# Side-chain substitutions in a minibinder against a LysR-type helix-turn-helix domain

The binder covers a patch of helices and a flexible-looking, glycine-rich loop on an HTH lysR-type domain-containing protein from Pseudomonadota. This surface mixes exposed aromatic rings with charged side chains. The binder, an 87-residue miniprotein, meets it mainly through helices 2 and 3. All structures and effects on binding described here are computational predictions, not measurements.

Target sequence: MKPPKLRLKLTFDSGLTVGPGKADLLQGIAAEGSISAAGRRMKMSYKRAWMLVEEMNAVFEAPLVESSRGGASGGGARLTATGEAVLAHYRRLEAITLEQGASEIAGITQLLKPQAD

Starting binder sequence: SEPVVTREVLEKLLSLLEASKTSPEALKEFEKAFDKLADAVSENWKSMPEEEYAKAEKLHKLFMAVFAEKTPEAIEAFIEYLKKLLQ

Modelled complex:
Amino acid sequence: MKPPKLRLKLTFDSGLTVGPGKADLLQGIAAEGSISAAGRRMKMSYKRAWMLVEEMNAVFEAPLVESSRGGASGGGARLTATGEAVLAHYRRLEAITLEQGASEIAGITQLLKPQAD
Amino acid sequence: SEPVVTREVLEKLLSLLEASKTSPEALKEFEKAFDKLADAVSENWKSMPEEEYAKAEKLHKLFMAVFAEKTPEAIEAFIEYLKKLLQ
């Protein structure tokens, strides 16, 4: 039996959310060195990728993502120290939930109707 | 290095953006055309001349304004800049 996917979303009073989409985008930027490439890796439009980056950069005390040449169309990008910290905290929260919540996930899974095969 | 912000790209963006005033399909094609420009900048930004990179940066800002502001004025500003570049 395939384990379920965990899609954790933090929702703050400000209306900010931090979920798997934003975390995957931050990870993609760190790996690819550009917002455009990270978006493409996720099959996310350029518009969507940049809107998510701007949303995140607007709400934290420091930007999460910075551009190497001032944010040109598809130009180089990287995580700031703050961006790396947000990603690391989110991934750690996922890991804690999967490790320490495994019996609860199994309990829910066991209440599903049997699959046809 | 080979130019990224070419006359061909600018003409395509202009044609699609003008058509997008009355065609949702043209707006979607405009977004796809801009994605291709963004991909090319992503692959070449380190070697792009400063003047060419500045054009890409302004095109990016105008692109985002179209979708953030959702006004005819944002579209016209982008059209005006494209026409200026094509002079």

Every substitution is in the binder. Each design is built from and compared with the reference, the best sequence up to that point.

## The loop contacts and helix 2

Design 1 changes glutamate 50 and tyrosine 53 to phenylalanine. Glu50 forms a salt bridge with target Arg69, and Tyr53 lies against target Arg69 and Ala72. Modelled with the target, the variant is seemingly a much weaker binder and has no reliable placement. Losing the charge pair or the tyrosine hydroxyl could be responsible.

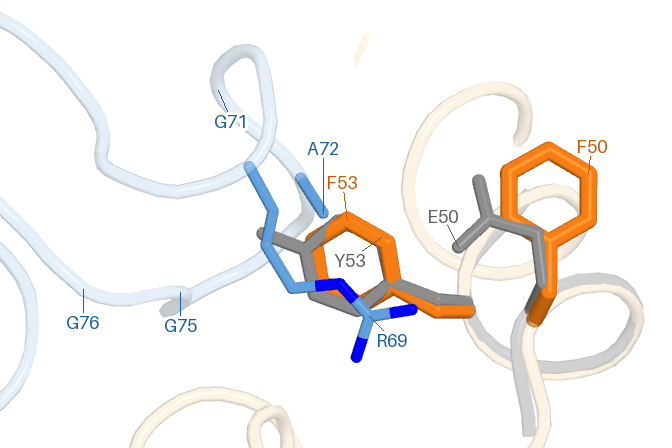
Phe50 and Phe53 overlaid on the reference pose near target Arg69 and Ala72, with old side chains gray, new ones orange and target residues blue. Here and below, any dashes link polar atoms that lie close in one sampled model; the discussion ignores those that don't recur across predictions.

Design 2 changes aspartate 39, which hydrogen-bonds to target Ser36 and pairs with target Arg40, to tyrosine. According to the model, binding is essentially unaffected. Tyr39 rests on target Ala37 and Arg40 and makes a backbone hydrogen bond with target Ser36. The added packing may offset the lost salt bridge and a few contacts lost elsewhere. The substitution is not retained here.

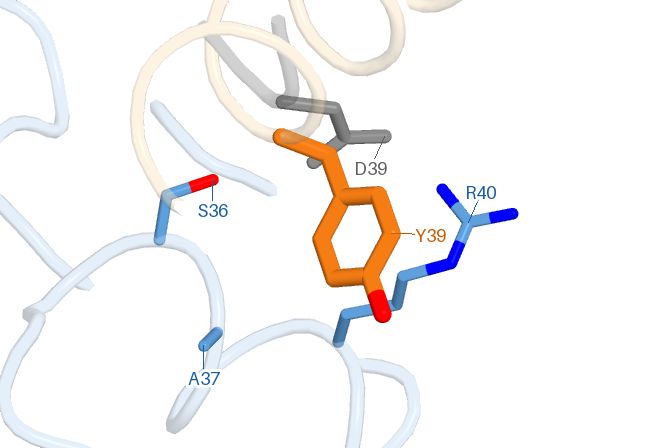
Aspartate 39 to tyrosine, with target Ser36, Ala37 and Arg40.

Design 3 changes alanine 38, which sits against target Tyr46, to tyrosine, and proline 49, which grazes target Arg69, to tryptophan. This form is predicted to perform far worse than the reference, and its position is uncertain. Crowding at position 38 is plausible, as is disturbance of the binder loop that loses its proline.

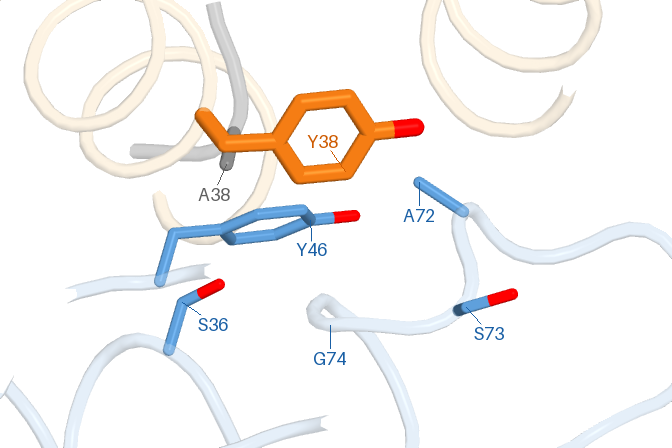
Alanine 38 to tyrosine, with target Ser36, Tyr46 and Ser73.

## Helix 3 and the area around target Lys47

Design 4 changes alanine 56, in marginal contact with target Ala72 and Ser73, to tyrosine. The modelled variant appears to be a weaker binder. Tyr56 hydrogen-bonds to target Tyr46 and meets target Ser73, and binder Tyr53 gains hydrogen bonds to the loop. However, binder Val41 and Ser42 lose their hold on target Gly74, so the ring may be trading one set of loop contacts for another.

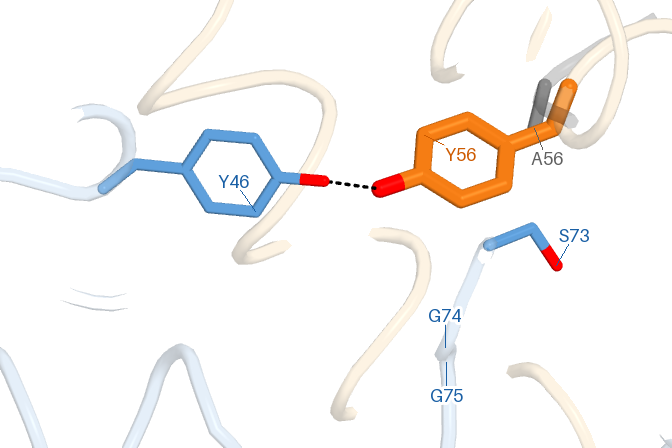
Alanine 56 to tyrosine, with target Tyr46, Ser73 and Gly74.

Design 5 changes methionine 64, which lies on target Trp50 and Met51, to phenylalanine. The model indicates a large decrease in binding and cannot place the binder with confidence. A rigid ring may fit less readily than methionine in this particular background.

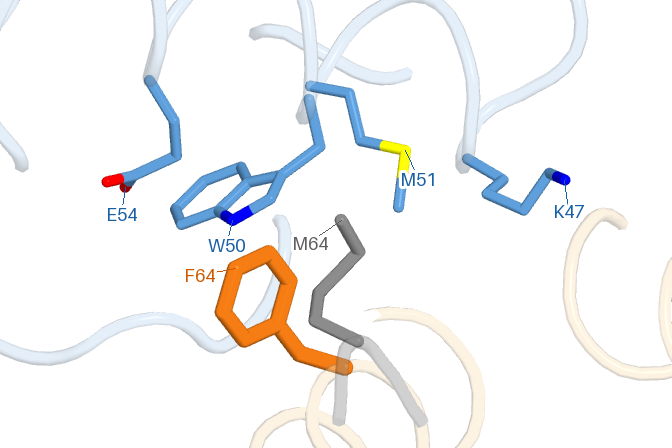
Methionine 64 to phenylalanine, with target Lys47, Trp50 and Met51.

Design 6 changes glutamate 57, which touches target Ala72, to alanine. Its predicted performance is on a par with the reference, which stays in place. Ala57 keeps the same contact, suggesting that the carboxylate contributes little.

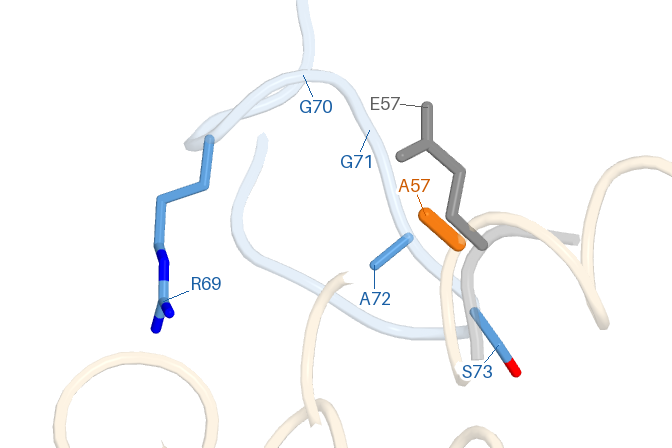
Glutamate 57 to alanine, with target Gly71, Ala72 and Ser73.

Design 7 changes glutamate 31 to lysine, glutamate 50 to arginine and phenylalanine 63 to lysine. The glutamates pair with target Lys47 and Arg69, respectively, and Phe63 contacts target Tyr46 and Lys47. In the model, this variant looks far weaker and has no settled orientation. Each substitution puts positive charge near a basic target residue, so repulsion is a likely cause.

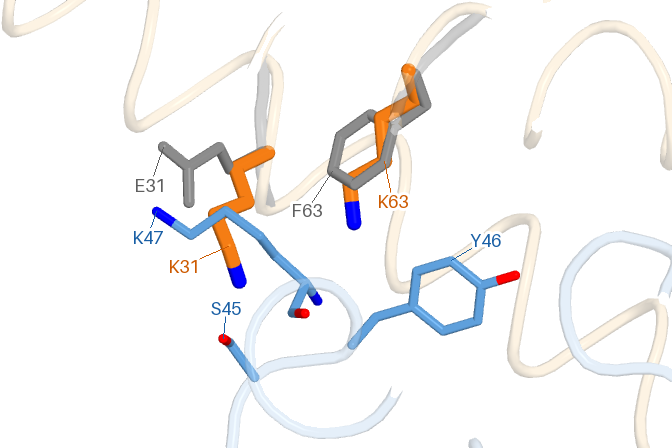
Lys31 and Lys63 overlaid on the reference pose, with target Ser45, Tyr46 and Lys47.

Design 8 changes only phenylalanine 63, the neighbour of target Tyr46 and Lys47, to histidine. Computed binding falls sharply, and no dependable complex emerges. The smaller, more polar ring is probably a poorer partner for the tyrosine ring and the hydrocarbon stem of the lysine.

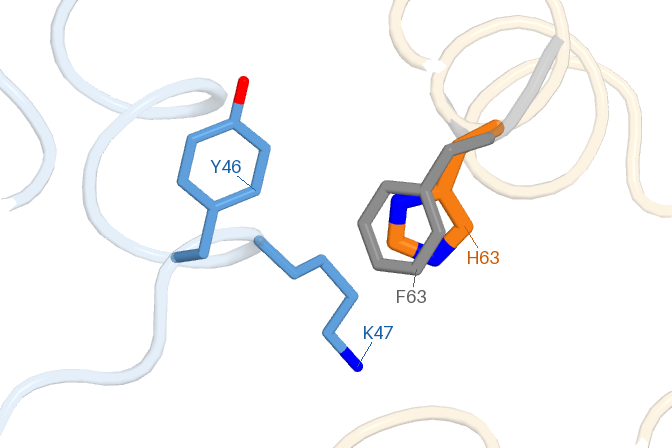
His63 overlaid on the reference pose, with target Tyr46 and Lys47.

## The edges and centre of the helical patch

Design 9 combines aspartate 39 to tyrosine, at the contact with target Ser36 and Arg40, with alanine 68 to arginine, where no steady contact exists. This form is predicted to outperform the reference. Tyr39 sits as in design 2, and Arg68 reaches target Glu54 to form a salt bridge. Because Tyr39 alone is neutral, the new charge pair is the likelier source of the gain. Both substitutions enter the reference.

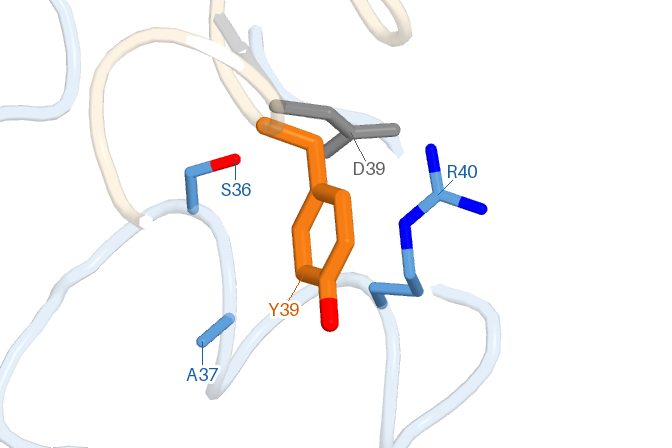
Aspartate 39 to tyrosine, beside target Ser36, Ala37 and Arg40.

Design 10 changes alanine 38, against target Tyr46, to leucine, and methionine 48, now only brushing target Arg69, to alanine. The modelled variant is seemingly much weaker. Leu38 still touches target Tyr46, but binder Phe34 loses that contact, and binder Tyr39 shifts off target Ala37. The bulkier leucine may displace helix 2, although a role for Ala48 cannot be excluded.

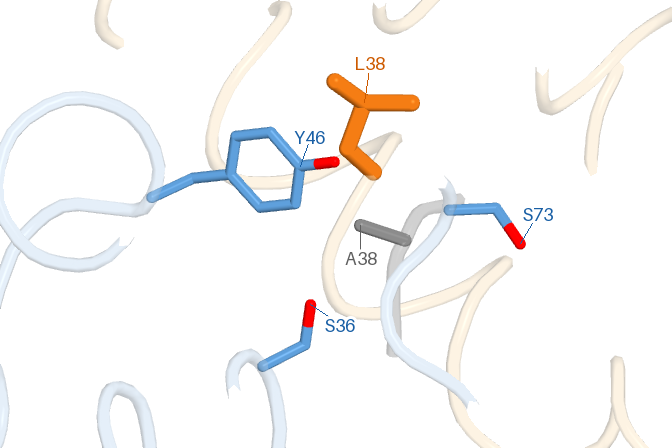
Alanine 38 to leucine, with target Ser36, Tyr46 and Ser73.

Design 11 changes lysine 36 to arginine, valine 41 to isoleucine and phenylalanine 67 to tyrosine. The original residues respectively graze target Arg40, touch target Gly74 and lie on target Lys47. According to the model, binding decreases greatly. Arg36 has no steady partner, while Ile41 adds contact with target Ser73 and Tyr67 with target Met51. These contacts do not explain the loss.

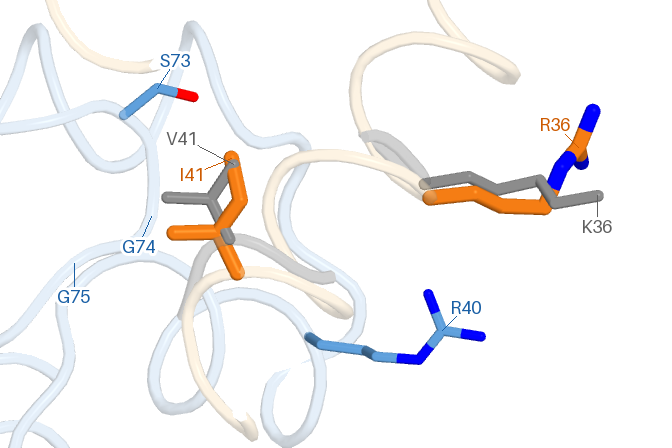
Valine 41 to isoleucine and lysine 36 to arginine, with target Arg40, Ser73 and Gly74.

Design 12 changes both alanine 38 and tyrosine 53 to leucine, at the contacts with target Tyr46 and Arg69, respectively. Predicted performance is far below the reference, with no trustworthy binding geometry. Every enlargement of Ala38 has fared badly, which suggests limited room, but each comes with another substitution. Here the ring against target Arg69 is also gone.

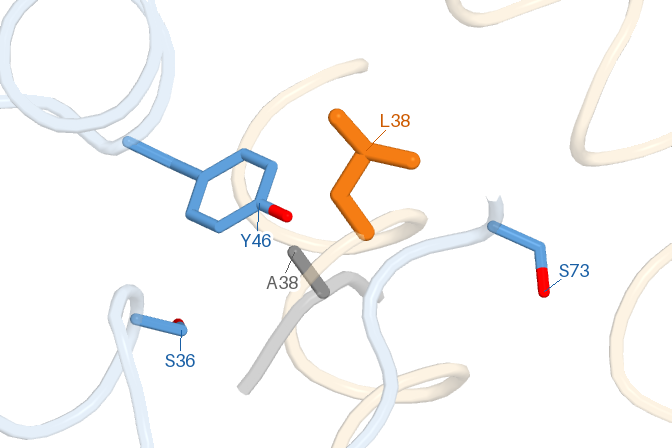
Alanine 38 to leucine, beside target Ser36, Tyr46 and Ser73.

Design 13 changes aspartate 35 to asparagine and phenylalanine 63 to tyrosine. Asp35 touches target Tyr46 and hydrogen-bonds to its backbone, and Phe63 contacts target Tyr46 and Lys47. The variant appears much weaker in the model, and its placement is unresolved. Asparagine may be a poorer hydrogen-bond acceptor here, or position 63 may again disfavor added polarity.

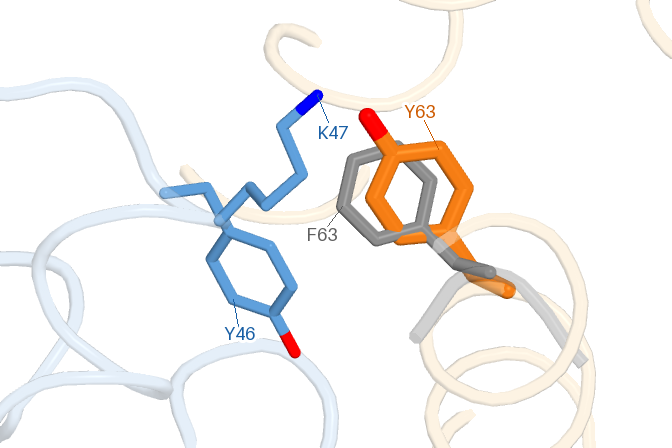
Phenylalanine 63 to tyrosine, with target Tyr46 and Lys47.

## Where target Tyr46 meets the loop

Design 14 changes methionine 48 to leucine, histidine 60 to phenylalanine and phenylalanine 67 to leucine. Met48 skims target Arg69, and Phe67 touches target Lys47. His60 hydrogen-bonds to target Tyr46 amid target Trp50, Ala72 and Ser73. The model predicts a steep drop in binding and finds no convincing arrangement. Phenylalanine cannot supply the histidine's hydrogen bond, which is one possible cause.

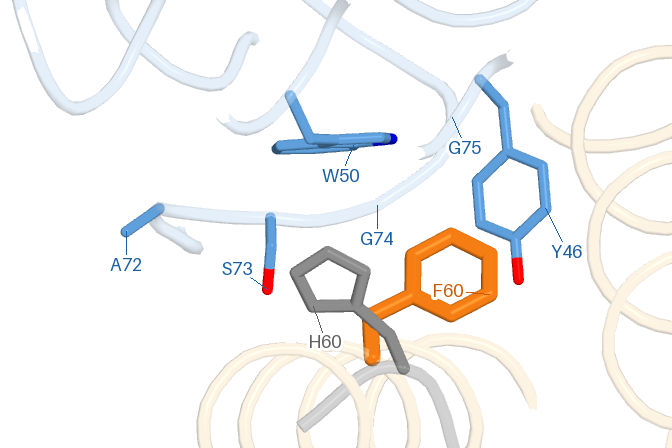
Histidine 60 to phenylalanine, with target Tyr46, Trp50, Ala72 and Ser73.

Design 15 changes alanine 56, which grazes target Ser73, to tyrosine in the current reference. This form is expected to perform worse than the reference. As in design 4, Tyr56 hydrogen-bonds to target Tyr46, while binder Ser42 loses its backbone bond to target Gly74. The ring may again be unsettling the loop.

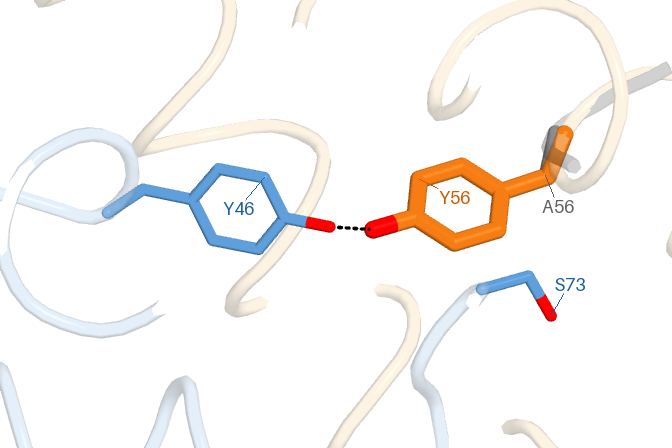
Alanine 56 to tyrosine, with target Tyr46 and Ser73.

Design 16 changes aspartate 35 to lysine, and tyrosine 53 and histidine 60 to valine. Asp35 and His60 both hydrogen-bond to target Tyr46, and Tyr53 lies on target Arg69. The modelled variant is seemingly far weaker and cannot be positioned reliably. Removing these hydrogen-bonding groups and rings together probably leaves too little to anchor it.

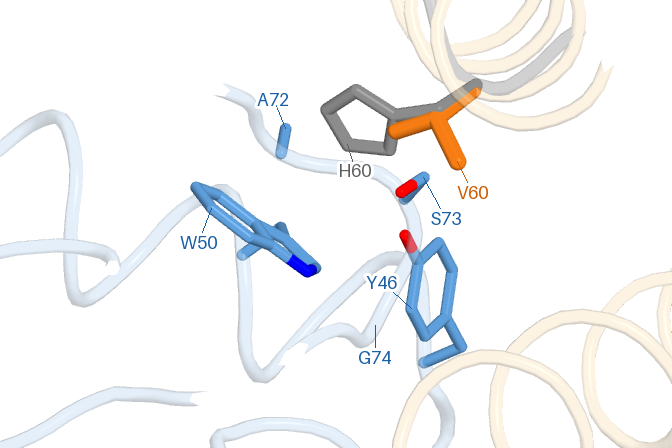
Val60 overlaid on the reference pose, with target Tyr46, Trp50 and Ser73.

## The surfaces around target Arg40 and Trp50

Design 17 changes lysine 36, in slight contact with target Arg40, to aspartate. According to the model, binding increases. Asp36 forms a salt bridge with target Arg40, and binder Asp35 now does so too. Replacing a like charge with an opposite one probably explains the gain. Asp36 joins the reference.

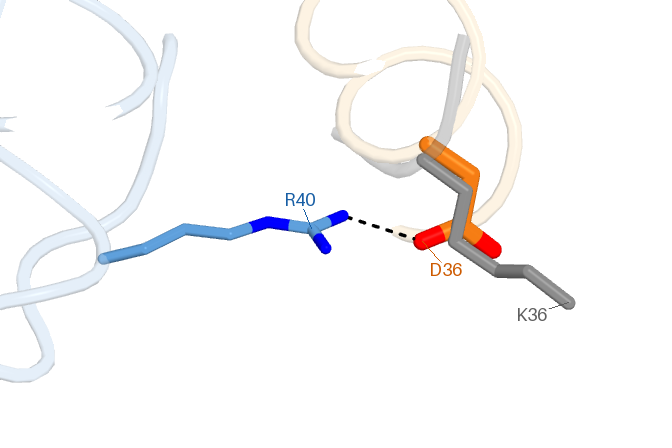
Lysine 36 to aspartate, with target Arg40.

Design 18 changes alanine 56 to tyrosine, glutamate 57 to alanine and methionine 64 to phenylalanine. In the reference, these positions respectively graze target Ser73, touch target Gly71 and rest on target Trp50. This form is predicted to perform better than the reference and replaces it. Phe64 spreads across target Tyr46, Lys47, Trp50 and Met51, while Tyr56 and Ala57 make only light contact. Binder Tyr53 and His60 gain hydrogen bonds to the backbone of target Gly74 and Ser73, respectively, although binder Ser42 again loses its bond.

Tried singly in earlier backgrounds, Tyr56 is predicted to be unfavorable, Ala57 neutral and Phe64 strongly unfavorable. The gain therefore seems to depend on their combination or on the substitutions already retained, and none can be credited alone.

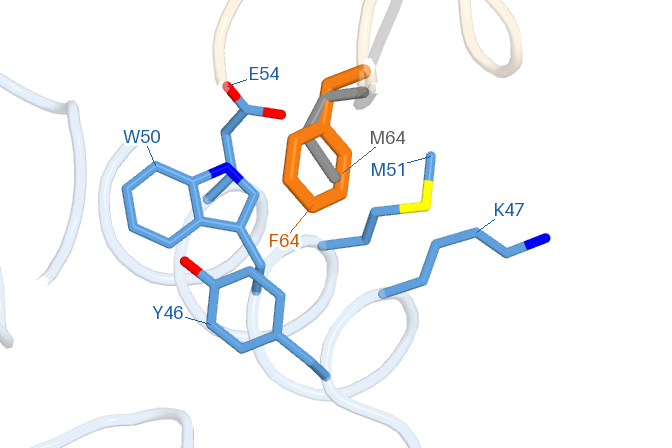
Methionine 64 to phenylalanine, with target Tyr46, Lys47, Trp50 and Met51.

## The resulting interface

The best design overall is design 18, carrying Asp36, Tyr39, Tyr56, Ala57, Phe64 and Arg68. It is predicted to bind far better than the starting sequence, with a confidently modelled interface.

Final binder sequence: SEPVVTREVLEKLLSLLEASKTSPEALKEFEKAFDDLAYAVSENWKSMPEEEYAKYAKLHKLFFAVFREKTPEAIEAFIEYLKKLLQ

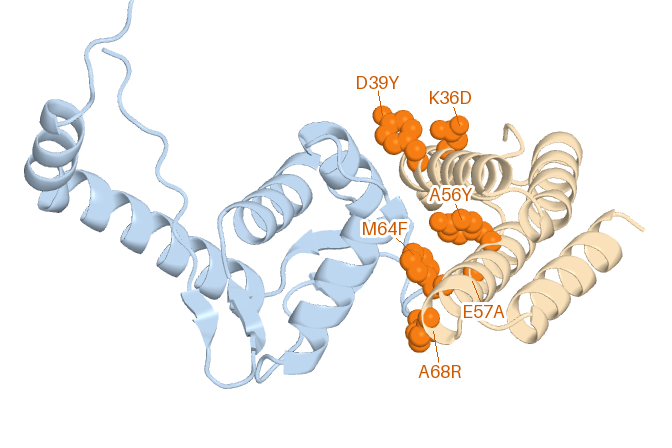
The final complex, with the target pale blue, the binder pale orange and side chains that differ from the start shown as orange spheres.

The predictions favor complementary charges around the patch: binder Glu31 at target Lys47, binder Asp35 and Asp36 at target Arg40, and binder Arg68 at target Glu54. At the centre, they favor surrounding target Tyr46 with binder Phe34, a small Ala38, and the hydrogen-bonding Asp35 and His60. Nonpolar rings at binder positions 63 and 67 cover target Lys47, while binder Trp45 and Tyr53 hold target Arg69 and its loop. Binder position 39 accepts aspartate or tyrosine, and position 57 needs no charge.

The predictions disfavor a polar residue at binder position 63. On the less direct evidence of combined substitutions, they also disfavor positive charge facing the target's basic residues, bulk at position 38, and replacing Asp35, Tyr53 or His60. Added rings at positions 56 and 64 are favored only in the combination found here, so they are best judged together with their neighbours.